# A nanobody against a Streptomyces acyl carrier protein

Target, the acyl carrier protein: MMHAFEERIAKVLSTDFEITPDAVDSDVTLALLKFDSLTLVELALVLEKEFGITVEEGELTDTMTIGDTAALVAAKGTAVR

Starting nanobody, 125 residues: QVQLQESGGGLVQPGGSLRLSCAASGLTFRIVETGWFRQAPGKEREFVAMIIPIGPYTDYADSVKGRFTISRDNGKNTVYLQMDSLKPEDTAVYYCAALIVERLGPGSYRLDDSWGQGTQVTVSS

Predicted structure:
Amino acid sequence: MMHAFEERIAKVLSTDFEITPDAVDSDVTLALLKFDSLTLVELALVLEKEFGITVEEGELTDTMTIGDTAALVAAKGTAVR
Amino acid sequence: QVQLQESGGGLVQPGGSLRLSCAASGLTFRIVETGWFRQAPGKEREFVAMIIPIGPYTDYADSVKGRFTISRDNGKNTVYLQMDSLKPEDTAVYYCAALIVERLGPGSYRLDDSWGQGTQVTVSS
């Protein structure tokens, strides 16, 4: 099942980080998209603003996929612990 | 884990209105997104509308834009689909579906789906 929530995460990536839609796939790691430590901080801030959540230090890493990132944001928005 | 129950279907004349309800039970705090899909006889199931409470965000299939409205009752774990200006082409079984987040371990999460059983909507003279 294609998840509209993951598509919204992908849209944030393409809009705010200039990643082409063709490069955005649930299984692609942030490292493959060239996210470094500075860019991960920027992504966390954008996600906090877009979804009204708090991302703690170390929760977002470059080994995470786009799918993992979507699941983290979902967990933060639904208070899953 | 999460159970969904649709209600509100029935028979209605063209131009009429119906409101569908999707009541969620179980571990409802895990629901990320709720949507409506429909399936007419002999056709594949198609997207109708969705709502994501964090953000918030809604979207609709082009065929229902301006006629259908999705909304959510925060206090009752219920999502509604208000269907106005109904046409015979809207005749289908309507399914509610939810996207669920699970925690697999520290910092590890997975998204999964839950589906209702469907409610029949028939638009006919």

## The site

The site spanned the target's N-terminus and helical surfaces carrying Phe5, Arg8, Phe51 and Ala71 to Thr78. Initially, the nanobody's Val32, Ile52 and Ile54 surrounded target Phe5, while its CDR3 loop lay along target Ala71 to Ala75.

Numbering runs sequentially along each chain, and every edited residue belongs to the nanobody. All structures and binding changes were predicted by computation, and none was confirmed by measurement.

## The Phe5 patch and its rim

The isoleucine 52 to phenylalanine variant looked like a worse binder than the starting design in the prediction. Ile52 had rested against target Phe5, and the variant could not be placed reliably. The larger ring may not have fitted there.

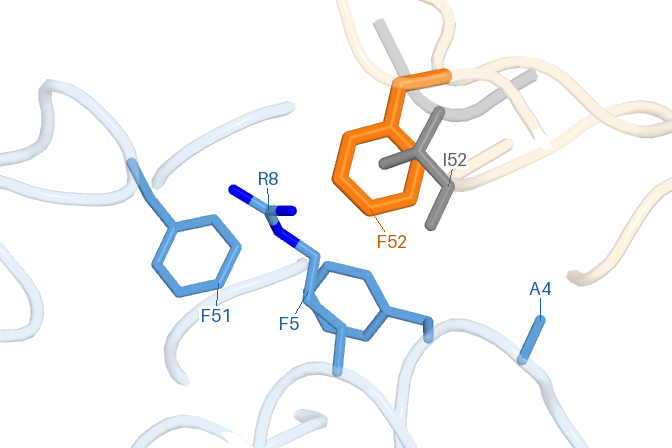
Isoleucine 52 to phenylalanine, laid onto the earlier pose near target Phe5 and Arg8, with the old side chain gray, the new one orange and the target's residues blue. Throughout, dashed lines are the polar contacts of just the one model drawn; a bond that most other predictions lack is treated as absent in the text.

With arginine 30 to threonine, predicted affinity stayed about the same. Threonine packed against target Thr78, which arginine had only grazed, and the nanobody's Ile54 also reached Thr78. These extra contacts brought no evident benefit, and the edit was not kept.

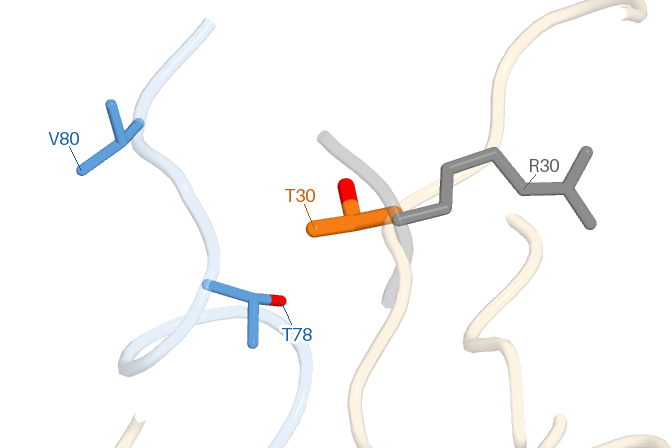
Arginine 30 to threonine, with target Thr78 and Val80.

As a result of isoleucine 54 to phenylalanine, glycine 55 to aspartate and arginine 110 to lysine, predicted affinity rose. Phe54 retained contacts with target Phe5, Phe51 and Gly77 and added Thr78. Asp55 formed a salt bridge with target Arg8, which glycine had hardly reached, while residue 110 still only brushed Ala71. An aromatic ring suits a nonpolar patch and a carboxylate complements arginine, though neither edit was tested alone. All three were carried forward.

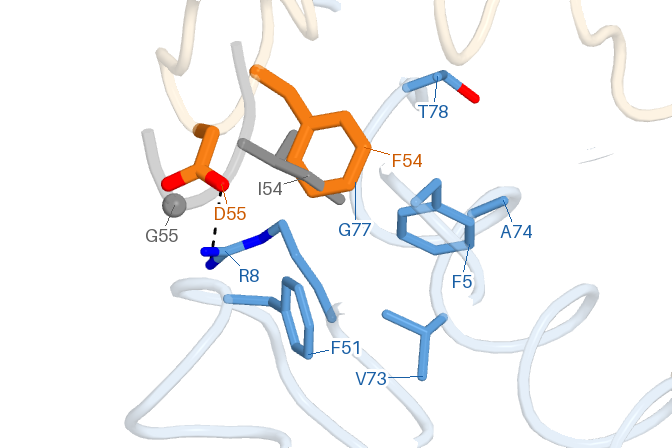
Isoleucine 54 to phenylalanine and glycine 55 to aspartate, with target Phe5, Arg8, Phe51, Gly77 and Thr78.

## CDR3 and its neighbours along the helices

The variant combining valine 32 to isoleucine, aspartate 55 to glutamate and leucine 111 to valine showed a large predicted loss in affinity. No dependable binding arrangement emerged. Val32 and Leu111 had both touched target Phe5, and Asp55 had paired with Arg8, so these conservative edits may have upset a close fit.

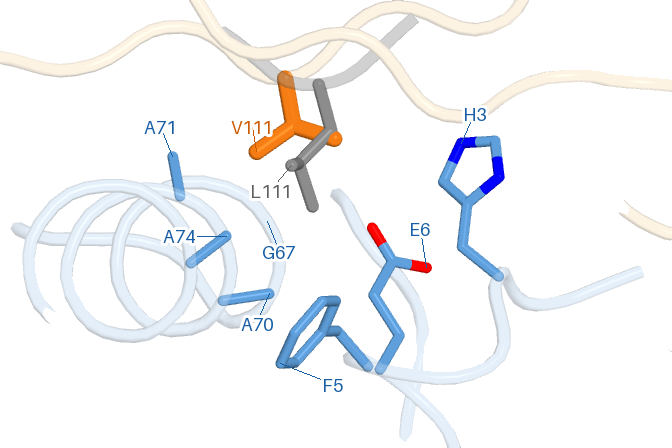
Leucine 111 to valine, with target Phe5, Ala70 and Ala71.

For tyrosine 57 to leucine, leucine 99 to threonine and aspartate 113 to arginine, binding was expected to be far weaker than for the best design so far. The model settled on no clear complex. Only Leu99 had been firmly engaged, against target Phe5, making its smaller, more polar replacement a plausible cause.

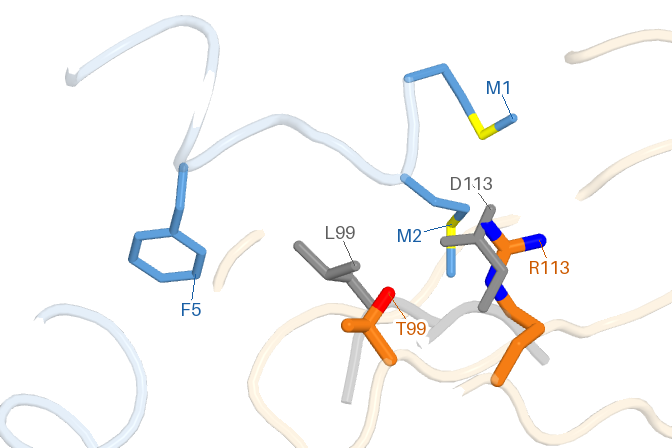
Aspartate 113 to arginine and leucine 99 to threonine, with target Met1, Met2 and Phe5.

The variant with isoleucine 52 to proline, tyrosine 109 to phenylalanine and leucine 111 to valine looked like a much worse binder in the model. Its placement was uncertain. Ile52 had covered target Ala4 and Phe5, and Tyr109 and Leu111 had lain along Ala70 to Ala75, so both sides of the interface changed at once.

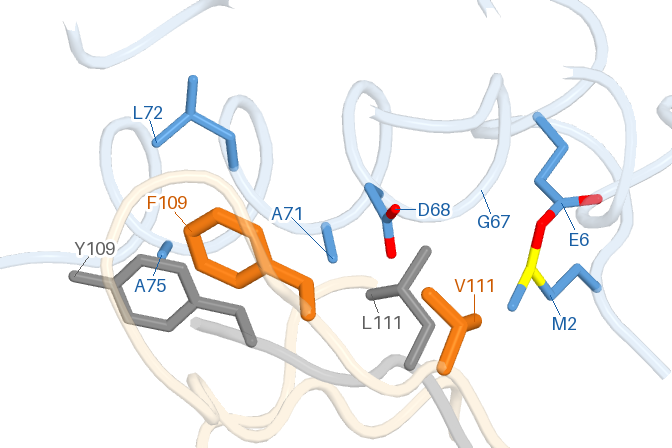
Leucine 111 to valine and tyrosine 109 to phenylalanine, laid onto the earlier pose near target Ala71, Leu72 and Ala75.

## The margins of the interface

With threonine 34 to valine, predicted affinity improved, and the edit was kept. Neither residue touched the target consistently, so contacts did not explain the gain. Valine has threonine's shape without its hydroxyl and may have suited the nanobody's interior better.

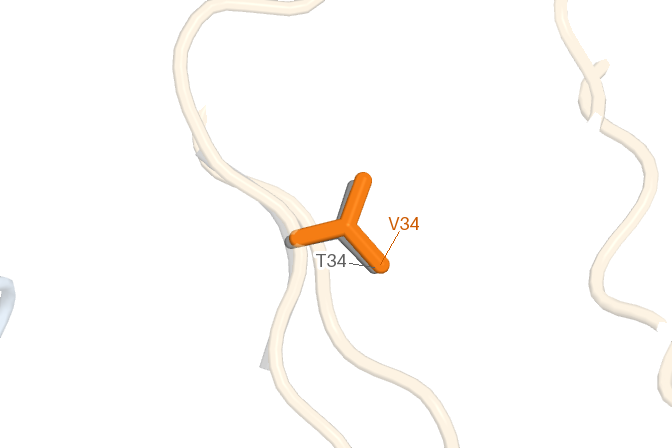
Threonine 34 to valine, with no target residue near enough to draw.

After isoleucine 52 to threonine, leucine 104 to valine and aspartate 112 to glutamate, predicted affinity fell steeply. Residue 52 left target Ala4 and Phe5 and merely skimmed Arg8, while the other two stayed clear of the target. The nanobody's Arg30 also lost its hydrogen bond to the target's Ala75 backbone. New contacts with target Val80 and Arg81 apparently could not replace the central packing.

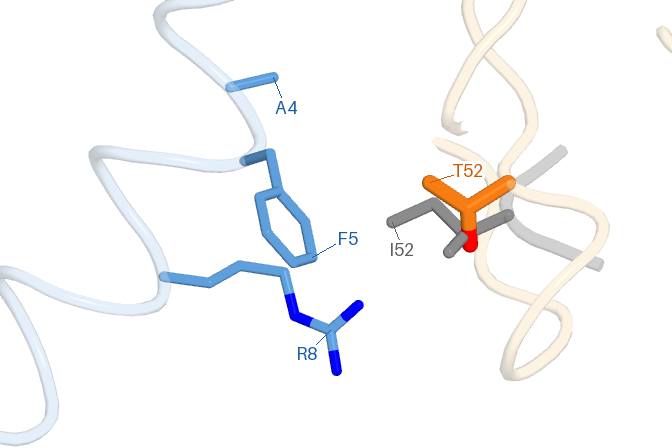
Isoleucine 52 to threonine, with target Ala4, Phe5 and Arg8.

The variant combining phenylalanine 29 to serine, proline 56 to glycine and serine 108 to valine showed a predicted gain in affinity, and all three edits were retained. None of these positions had held the target, and afterwards only Ser29 grazed it, at Thr78. Elsewhere, the nanobody's Phe37 met target Met2, its Asp59 approached the like-charged target Glu7, and its Arg30 lost its contacts. The benefit may have come indirectly, through loop shape.

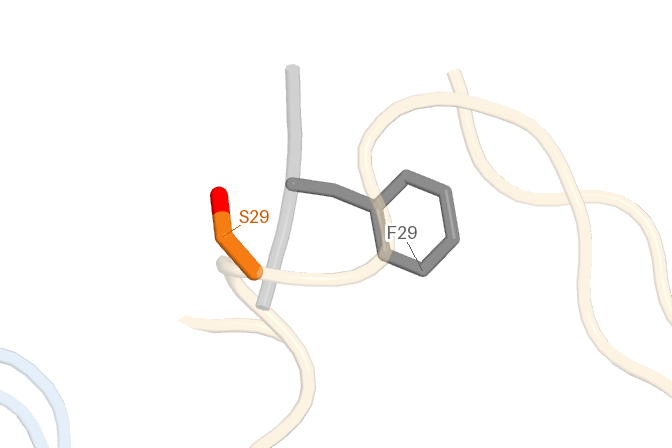
Phenylalanine 29 to serine, with the old binder laid onto the new pose and no target residue near enough to draw.

## The target's N-terminus and first helix

For phenylalanine 54 to isoleucine, alanine 97 to histidine and leucine 99 to tyrosine, much weaker binding was expected. Residue 54 lost target Phe5 and scarcely reached Gly77. Residues 97 and 99 both lost target Met2, as did the nanobody's Phe37, although Tyr99 still touched His3. The bulkier side chains may have displaced the target's N-terminus.

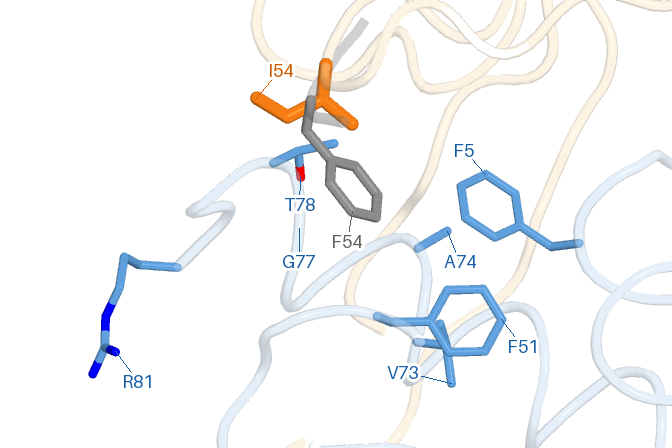
Phenylalanine 54 to isoleucine, with target Phe5, Phe51 and Gly77.

The aspartate 59 to serine variant looked neither better nor worse in the prediction than the best design so far, and was not kept. Serine removed the negative charge beside target Glu7 and made no lasting contact. Any repulsion there was probably mild.

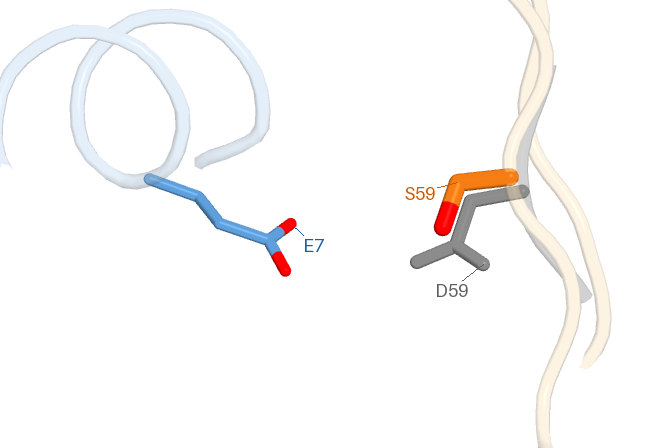
Aspartate 59 to serine, with target Glu7.

With tyrosine 57 to aspartate, aspartate 59 to methionine and tyrosine 109 to leucine, predicted affinity was greatly diminished. No trustworthy pose was found. Tyr57 had lain against target Arg8, and Tyr109 across Ala71, Leu72 and Ala75. Since removing the charge at 59 had been tolerated, the missing rings were the likelier cause.

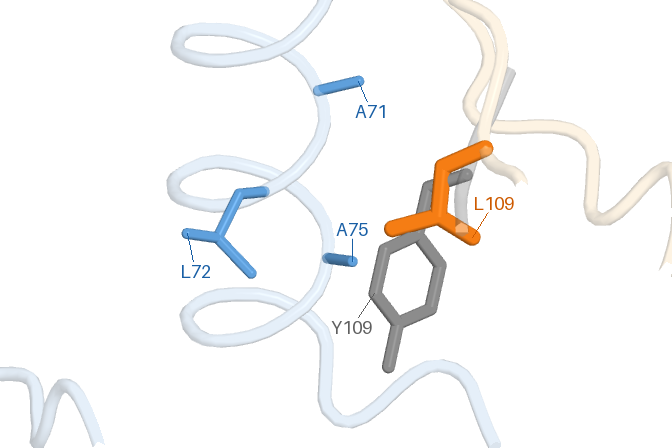
Tyrosine 109 to leucine, with target Ala71, Leu72 and Ala75.

As a result of glutamate 33 to histidine, methionine 50 to tyrosine and leucine 99 to tyrosine, predicted affinity dropped sharply. The complex could not be modelled convincingly. Glu33 had hydrogen-bonded to the target's Ala4 backbone, Met50 had touched Ala4, and Leu99 had covered Met2 and His3. Three rings may have crowded this stretch.

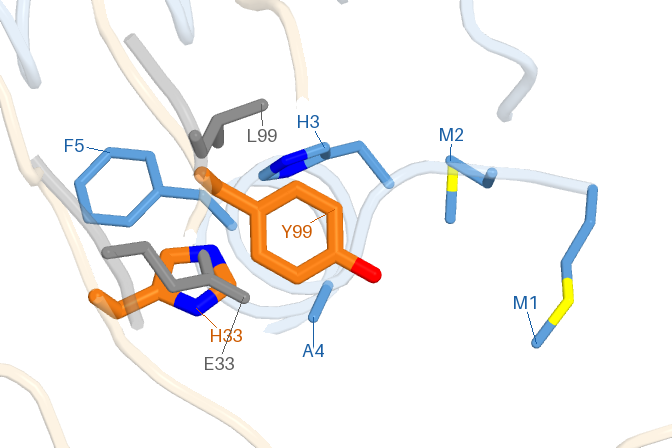
Glutamate 33 to histidine and leucine 99 to tyrosine, with target Met1 to Phe5.

The variant with glutamate 33 to tyrosine, isoleucine 52 to glutamine and tyrosine 57 to glycine showed a heavy predicted loss in affinity. Its position on the target was unresolved. The edits removed a carboxylate suited to the target's backbone at Ala4, nonpolar cover for Phe5 and the ring against Arg8, and their effects could not be separated.

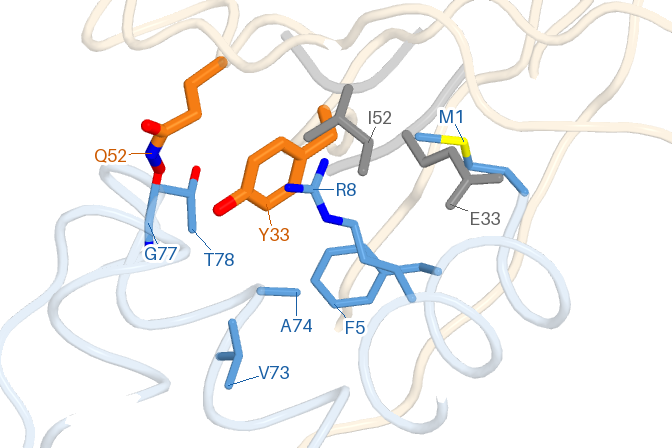
Glutamate 33 to tyrosine and isoleucine 52 to glutamine, with target Met1, Phe5 and Arg8.

For isoleucine 52 to leucine, tyrosine 57 to lysine and leucine 99 to valine, binding was expected to weaken greatly. The nanobody shifted: Leu52 met target Ala4 instead of Phe5, Val99 held His3 but lost Met2, and Lys57 left Arg8, whose charge it shared. A new hydrogen bond from the nanobody's Asp113 to target His3 evidently did not compensate.

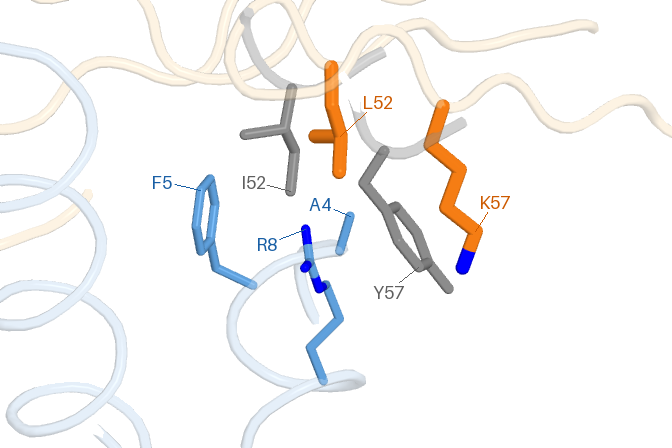
Isoleucine 52 to leucine and tyrosine 57 to lysine, with target Ala4, Phe5 and Arg8.

The variant with aspartate 55 to threonine, tyrosine 57 to histidine and leucine 99 to threonine looked far worse in the prediction. Neutral Thr55 lost the salt bridge to target Arg8, which His57 only brushed. Thr99 released target Met2 and His3, and the nanobody's Phe54 slipped off Phe5, suggesting a general loosening.

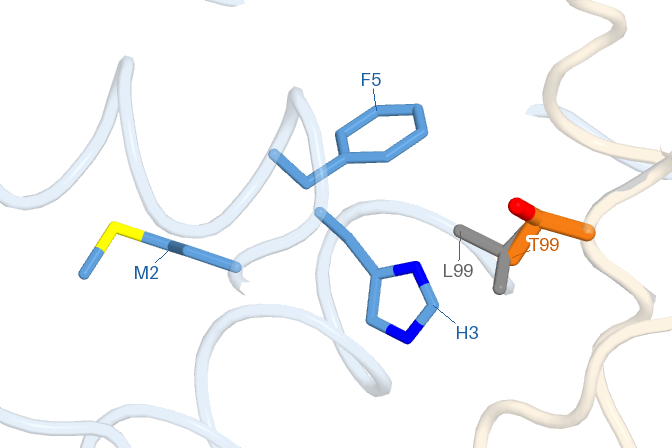
Leucine 99 to threonine, with target Met2, His3 and Phe5.

## CDR2 around Phe5

With isoleucine 52 to glycine, predicted affinity declined steeply. Lacking a side chain, residue 52 lost target Phe5, even as the nanobody's Val101 gained Ala74 and Thr78. Together with the phenylalanine variant, this single edit suggested a space that needed filling but tolerated little extra bulk.

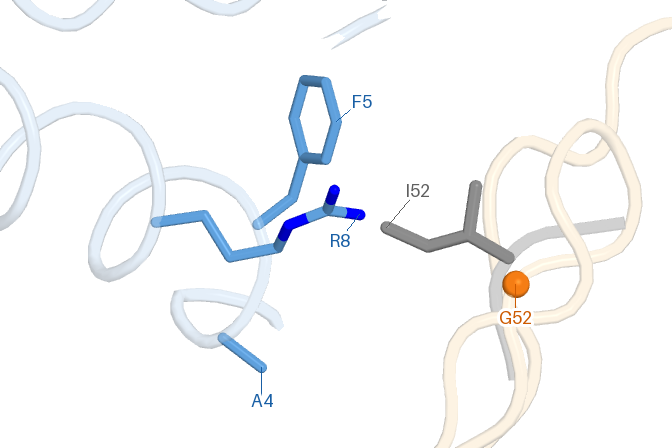
Isoleucine 52 to glycine, with target Ala4, Phe5 and Arg8.

After isoleucine 52 to leucine, aspartate 55 to glutamate and lysine 110 to threonine, much of the predicted affinity was lost. Each position kept its contact, with target Phe5, Arg8 and, faintly, Ala71 respectively. However, the nanobody's Phe54 lost target Phe5 and Gly77, and its Tyr57 lost Arg8. Altered branching and length may have pushed these neighbours out of place.

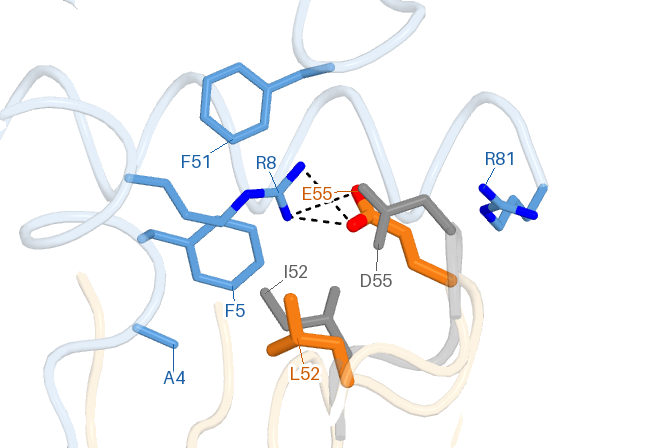
Isoleucine 52 to leucine and aspartate 55 to glutamate, with target Phe5, Arg8 and Phe51.

The variant combining phenylalanine 54 to threonine, leucine 99 to glutamine and leucine 111 to isoleucine showed a large predicted loss in affinity. Thr54 no longer reached target Phe5, and Ile111 kept Ala71 but lost Ala70. Gln99 hydrogen-bonded to the target's Met2 backbone but gave up His3. The new bond apparently did not repay the lost packing.

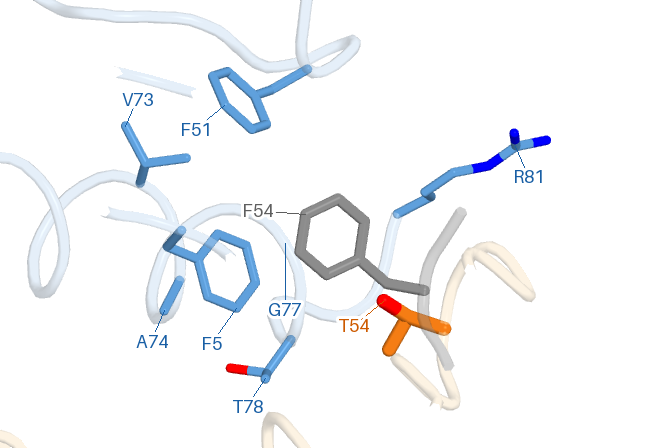
Phenylalanine 54 to threonine, with target Phe5, Gly77 and Thr78.

## The whole interface

The best design overall carried Ser29, Val34, Phe54, Asp55, Gly56, Val108 and Lys110. It was predicted to bind far better than the start, with moderate confidence in its modelled interface.

Final nanobody: QVQLQESGGGLVQPGGSLRLSCAASGLTSRIVEVGWFRQAPGKEREFVAMIIPFDGYTDYADSVKGRFTISRDNGKNTVYLQMDSLKPEDTAVYYCAALIVERLGPGVYKLDDSWGQGTQVTVSS

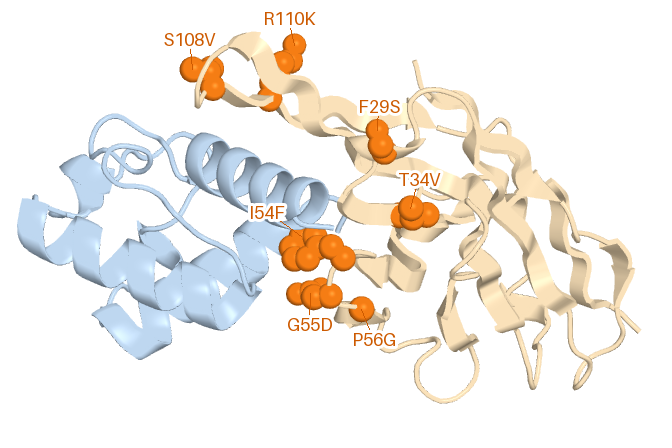
The final complex, with the target pale blue, the nanobody pale orange and side chains that differ from the start as orange spheres.

The predictions favored enclosing target Phe5 with a small nonpolar Val32, a branched Ile52 and an aromatic Phe54. Target Arg8 was best matched by the short acid Asp55 and the ring of Tyr57. At the target's N-terminus, they favored the nanobody's Glu33 as a backbone hydrogen-bond partner, with nonpolar Phe37, Met50 and Leu99 alongside. Its Val101, Tyr109 and Leu111 suited the alanine-rich helix.

They disfavored every replacement tried for Ile52, smaller side chains at 54, rings crowding the N-terminus, and exchanging central packing for peripheral contacts. Apart from position 52, these preferences rested on combined edits and were less certain.